# Changing a nanobody against a Micrococcaceae cupin protein

The target is a cupin domain-containing protein from Micrococcaceae, and the sequence used may be just one domain of it.

Target sequence: MTTQQLTAPFPGAVALTRLGVYDWEAADGVCGGSPHMHTASTEAYLVLSGRGRVETIRSSGFDSYDLAPDDLLWFSPGTIHRLVNEDNLEILAIMQNGGLPEAGDAVMTFCPDILASPERYARAASLAAAPPPGSPEDAARTRRDAAMAGYQVLKDAALAGQSDLVEQFQRDAVRLVQARLPEWQALWEETIAPEAARTGSWLKELAEGRFPHFAEAAVARSRANGPKQIFGMCGRLQKWDTGELA

The site is made mostly of helices and loops, with hydrophobic patches lying among charged side chains. The binder is a 126-residue nanobody that reaches it through three loops, CDR1, CDR2 and CDR3.

Starting nanobody: QVQLQESGGGLVQAGGSLTLSCAVSGLRFSLADFGWFRQAPGKEREFVAAILSIGGVTYYTDSVKGRFTISRDNAKNTVFLQMNSLKPEDTAVYYCAAGRSGYWAAITEAEFFKYWGQGTQVTVSS

Both chains are numbered sequentially, with no antibody numbering scheme. Every structure here, and every gain, loss or tie, is a computational estimate rather than a measurement. Each trial changes the nanobody and compares it with the parent sequence, the best design up to that point.

## L31S and G55Y

What happens with L31S in CDR1 and G55Y in CDR2? The pair performs about as well as the parent sequence in silico. Serine gives up leucine's packing on target L187. Tyrosine, replacing a glycine with no lasting contact, lies against target P118 and R180 and hydrogen-bonds to the backbone of L176. The loss and gain may cancel, and neither change is kept.

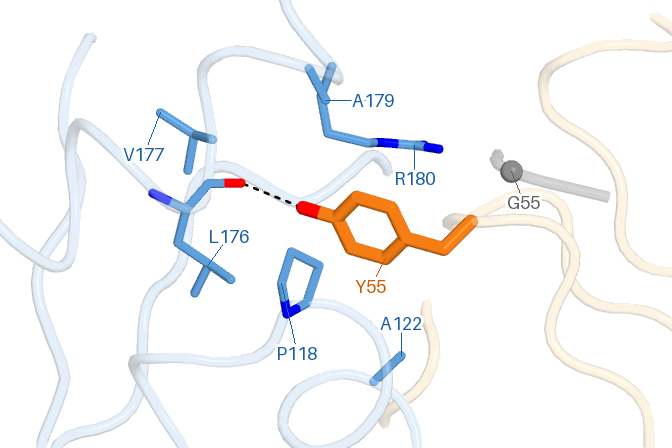
G55Y near target P118, L176 and R180, with the old side chain gray, the new one orange and target residues blue. These views use one predicted model apiece and draw its polar contacts as dashes; the text goes by what most predictions agree on, which may be fewer bonds.

## G55N and E111Y

How does G55N fare alongside E111Y in CDR3? Predicted binding is essentially unchanged. Asparagine only grazes target P118, E119 and A122. Tyrosine, unlike the glutamate before it, engages the target, packing on I230 and hydrogen-bonding to the backbone of Q229. Added contacts need not add up to an improvement, and the parent sequence stays.

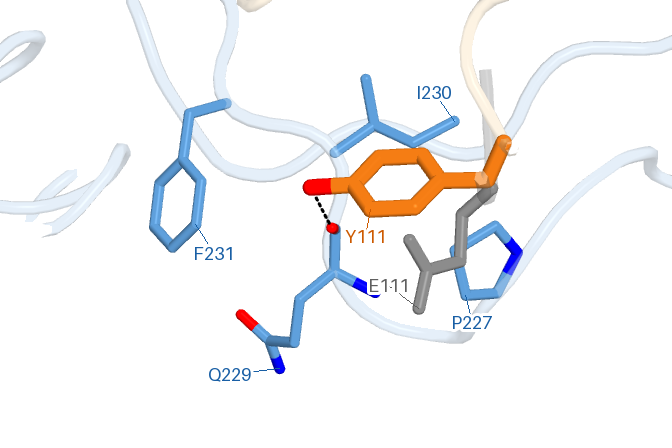
E111Y beside target Q229 and I230.

## I54T and E111H

What about I54T in CDR2 with E111H? This is another tie in silico, so both are dropped. Isoleucine rests on target A103 and R180, while the smaller threonine meets A122 instead. Histidine reaches target I230, as tyrosine did, again without a net benefit.

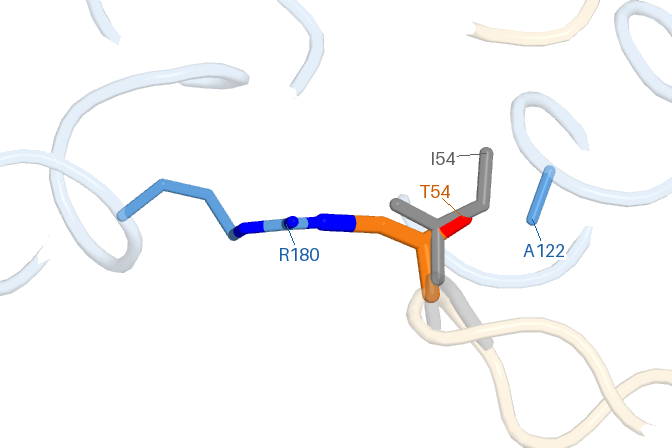
I54T near target A122 and R180, with the old binder overlaid on the new pose.

## R100N

Does R100N in CDR3 make a difference? The variant is predicted to bind about as tightly as the parent sequence, which remains in place. Arginine packs on target E102 and L245, and asparagine retains only L245. A long, positive side chain seems dispensable here.

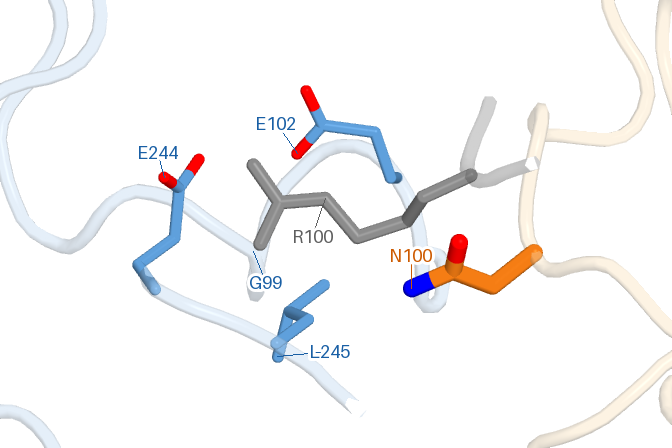
R100N with target E102 and L245.

## Y59E

What follows from Y59E in CDR2? In silico performance holds level, and the change is set aside. Tyrosine hydrogen-bonds to target S126 and packs on S126 and A128, whereas glutamate keeps just A128. Binder V57 gains contact with target A122, which may compensate.

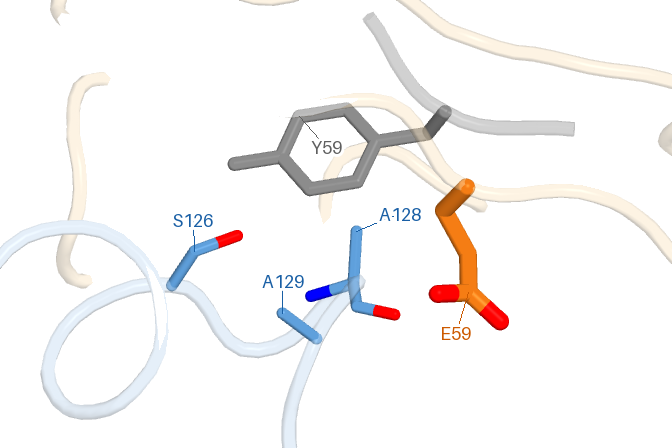
Y59E next to target S126, A128 and A129.

## Y103H

And Y103H, in CDR3? It neither outperforms nor underperforms in silico, so tyrosine stays. The tyrosine contacts target Y121, A125 and R180, with a hydrogen bond to R180. Histidine keeps A125, adds M108 and M233, and hydrogen-bonds to the backbone of target A106. A backbone bond to target R143 passes to it from binder W104, so this looks like an even exchange.

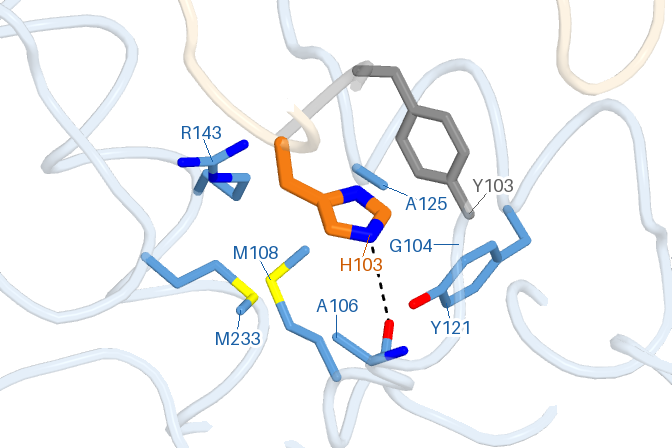
Y103H among target A106, M108, A125, R143 and M233.

## G55A

What does G55A do on its own? It is predicted to bind far more tightly and becomes the parent sequence. Where glycine made no stable contact, alanine's methyl group sits against target P118 and E119. Binder S53 gains a hydrogen bond to target R180, but that also appeared in tied trials, and binder W104 loses its bond to R143.

A snug fit against the helix, perhaps with a stiffer CDR2, could explain the gain. Tyrosine and asparagine brought no such benefit here, though each came with a second change.

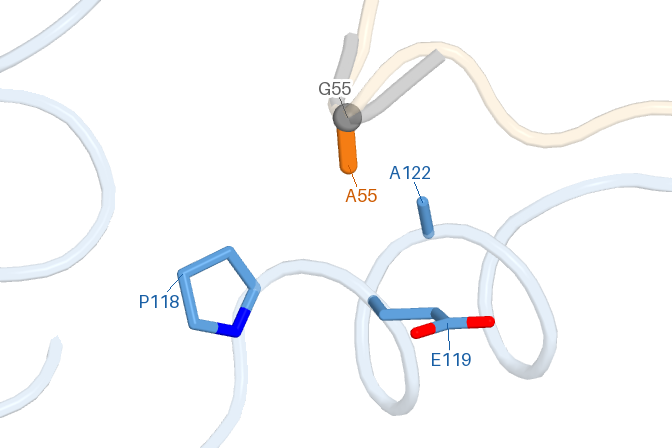
G55A by target P118, E119 and A122, with the old binder superimposed on the new pose.

## L31I

How much does L31I, a swap between isomers in CDR1, matter? It underperforms by a wide margin in silico and is discarded. Leucine now packs on target A103, E183 and L187. Isoleucine keeps L187 and finds L245 but loses the other two, while binder A55 leaves target P118. Branching closer to the backbone may fit poorly here. The earlier L31S tie came with G55Y and a different parent sequence, so it is not directly comparable.

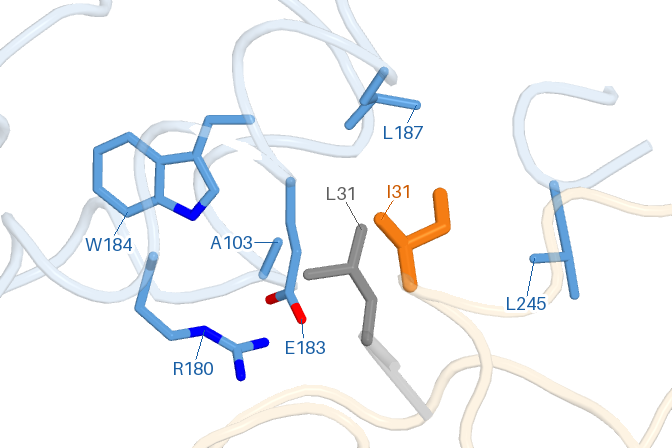
L31I near target A103, E183, L187 and L245.

## I54F and S101E

What comes of I54F in CDR2 together with S101E in CDR3? The pair outperforms the parent sequence in silico, and both changes carry forward. Isoleucine touches target A122 and R180, and the broader phenylalanine adds P118, Y121 and L176, a largely hydrophobic surface suited to a ring. Serine only brushes target E102, whereas glutamate forms a salt bridge with K239. Either change, or both, could be responsible.

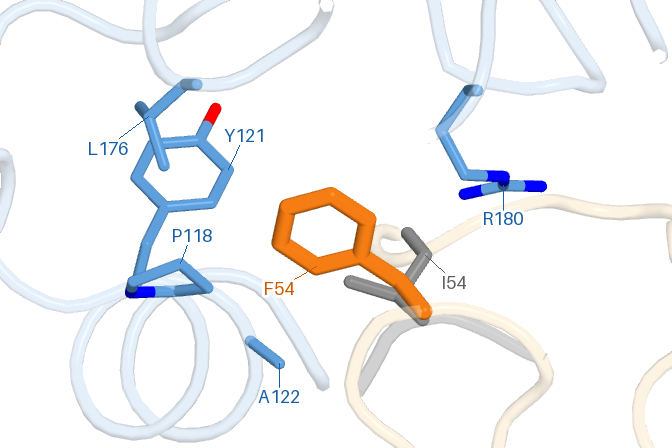
I54F with target P118, Y121, A122, L176 and R180.

## G102D and Y103R

Where do two new charges in CDR3, G102D and Y103R, lead? Predicted binding is weaker, and neither is retained. Glycine's backbone hydrogen bond to target E102 gives way to aspartate packing on I230. Arginine abandons tyrosine's contacts with target G104, Y121, A125 and S126 and turns to E102. It also lies near the positive target R180, so repulsion may compound the lost packing.

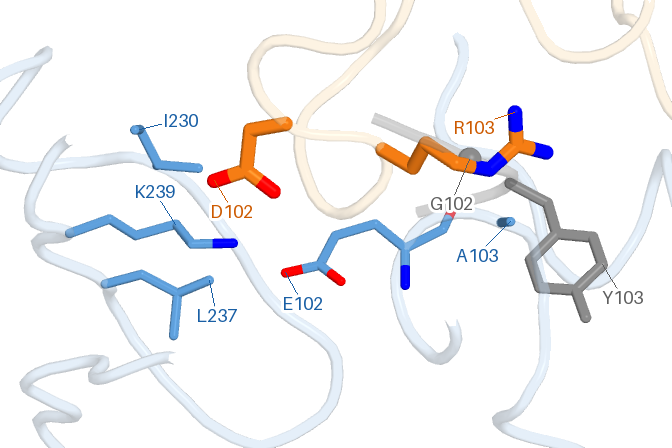
Y103R and G102D near target E102, I230 and K239, with the old binder laid over the new pose.

## A105G

What is the effect of A105G in CDR3? Predicted affinity stays about the same, and alanine remains. Both residues make the same backbone-to-backbone hydrogen bond with target L127, an interaction that needs no side chain.

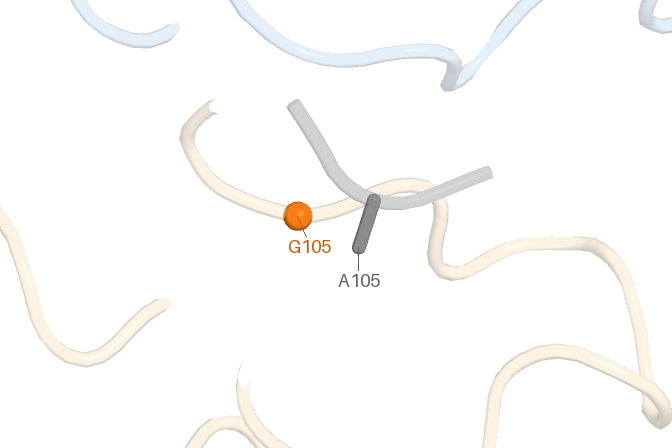
A105G, with no target residue close enough to be drawn.

## L27V and L31W

How does CDR1 respond to L27V and L31W? The design underperforms in silico and is dropped. Neither residue at binder position 27 holds a contact with the target. Tryptophan keeps target E183 and adds A186, but loses leucine's A103 and L187. The ring may be too bulky, although the valine could also affect the loop.

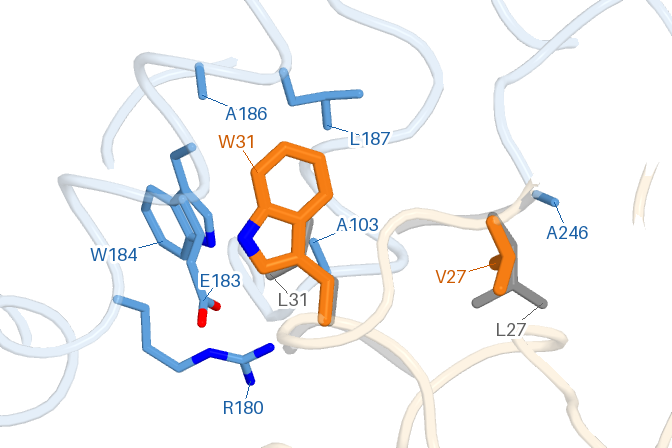
L31W and L27V, with target A103, E183, A186 and L187.

## G102I and Y115L

What do G102I and Y115L bring to CDR3? Together they are predicted to bind more tightly, giving a new parent sequence. Isoleucine trades glycine's backbone bond with target E102 for packing on K239, whose long carbon chain can accommodate a hydrophobic neighbor. Binder position 115 has no steady target contact before or after.

The pose also shifts: binder E101 hydrogen-bonds to target S126, binder Y103 reaches target L237, and binder Y59 moves from target A128 to A130. The gain cannot be assigned to one change.

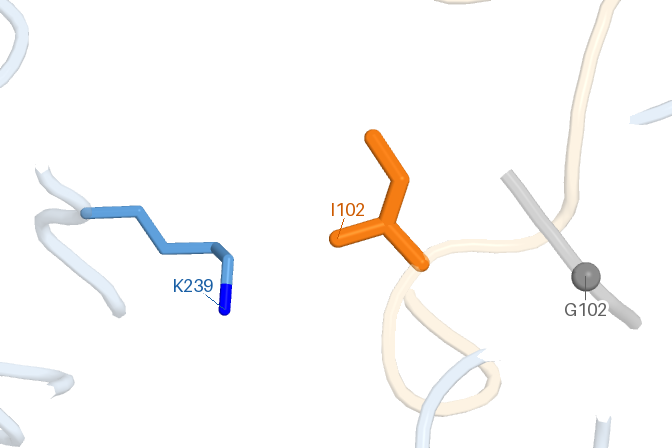
G102I beside target K239, with the old binder overlaid on the new pose.

## Y103F and T108N

What if CDR3 takes Y103F and T108N? Weaker binding is predicted, so the parent sequence stands. Tyrosine lies among target M95, P101, E102, L237 and K239, but in a shifted pose phenylalanine sits on G104, Y121 and A125. Asparagine packs on target A128 and hydrogen-bonds to its backbone, where threonine merely skimmed P136. Binder E101 and I102 lose their holds on target S126 and K239, which may contribute to the decline.

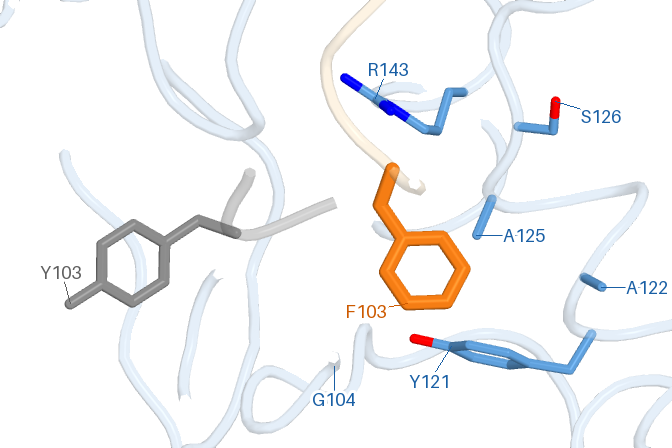
Y103F near target G104, Y121, A125 and R143, with the old binder superimposed on the new pose.

## L27A and Y59F

How do L27A in CDR1 and Y59F in CDR2 compare? They are predicted to bind much more weakly and are not kept. Binder position 27 still makes no lasting target contact. The ring at 59 leaves target A130 for R123, S126 and A128 as the pose moves, and binder E101 loses its bond to target S126. Since Y59E was tolerated earlier, the missing hydroxyl is an uncertain explanation, and L27A might instead unsettle CDR1.

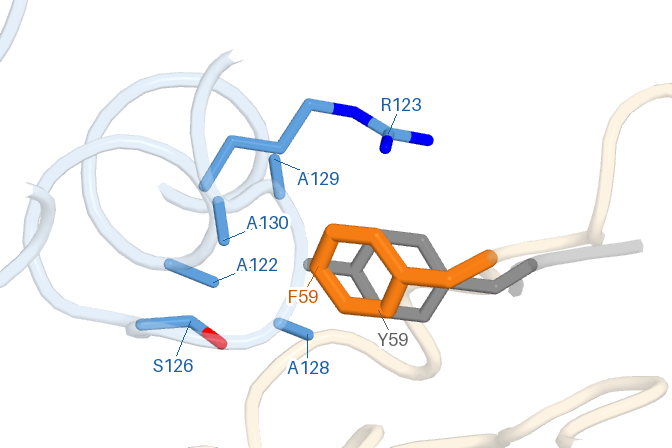
Y59F with target R123, S126, A128 and A130.

## W104N and A105G

What results from shrinking two CDR3 neighbors with W104N and A105G? The variant matches the parent sequence in silico, without replacing it. Tryptophan packs on target G104, M108, Y121, A125, S126 and M233 and hydrogen-bonds with A106 and R143. Asparagine, in a new pose, touches only L237. Glycine makes a backbone bond with target F231, which alanine barely reached. The contacts do not explain why losing so much costs so little.

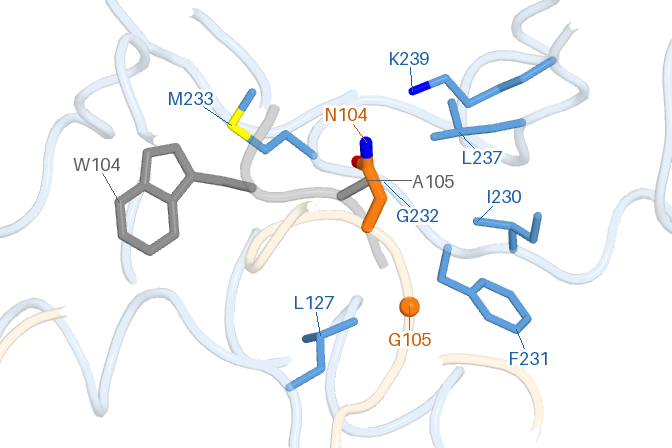
W104N and A105G near target F231, M233 and L237, with the old binder laid over the new pose.

## L27W and F54D

What is the outcome of L27W in CDR1 with F54D in CDR2? The pair underperforms in silico and is set aside. Tryptophan, like leucine, finds no steady partner on the target. Aspartate keeps target A122 and forms a salt bridge with R180, but surrenders phenylalanine's packing on P118 and Y121. The charge pair may not repay that loss, though L27W could share the blame.

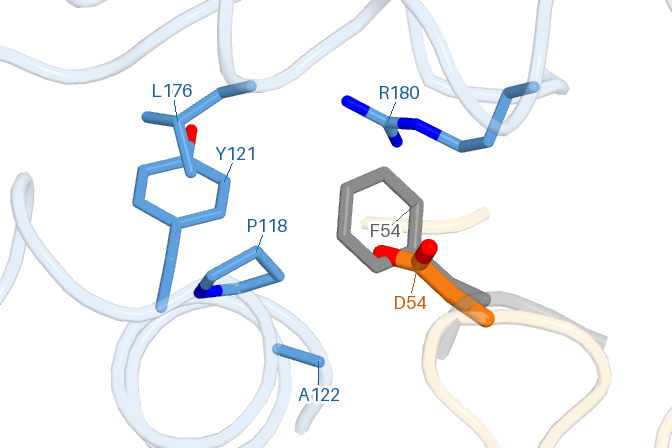
F54D near target P118, Y121, A122 and R180.

## The resulting design

The best design carries I54F, G55A, S101E, G102I and Y115L. It far outperforms the starting nanobody in silico, and its interface is predicted with confidence.

Final nanobody: QVQLQESGGGLVQAGGSLTLSCAVSGLRFSLADFGWFRQAPGKEREFVAAILSFAGVTYYTDSVKGRFTISRDNAKNTVFLQMNSLKPEDTAVYYCAAGREIYWAAITEAEFFKLWGQGTQVTVSS

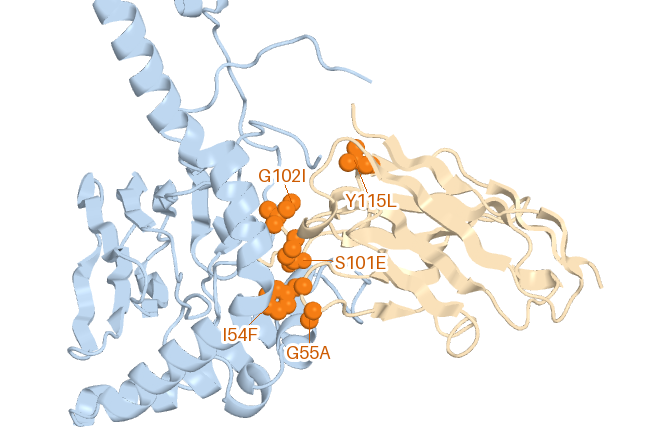
The whole final complex, with the target pale blue, the binder pale orange and side chains that differ from the start as orange spheres.

## What this target wants from a binder

The predictions most clearly favor alanine at binder position 55, against target P118, and leucine over isoleucine at 31, against target A103, E183 and L187. With less certainty, because the changes were paired, they favor phenylalanine at 54 across target P118, Y121, A122 and R180.

In CDR3, the favored combination is glutamate at 101, hydrogen-bonded to target S126, hydrophobic isoleucine at 102 on target K239, and tyrosine at 103 near target M95 and L237. Leucine at 115 accompanies them without a steady contact. Binder W104 makes extensive contacts yet proves replaceable alongside A105G, and binder positions 100 and 105 tolerate smaller residues.

The predictions discourage L31I and, from paired trials only, L31W, F54D, G102D with Y103R, Y103F with T108N, and Y59F with L27A. Binder L27 is safest left alone: it holds no target contact, yet every design that changes it underperforms in silico.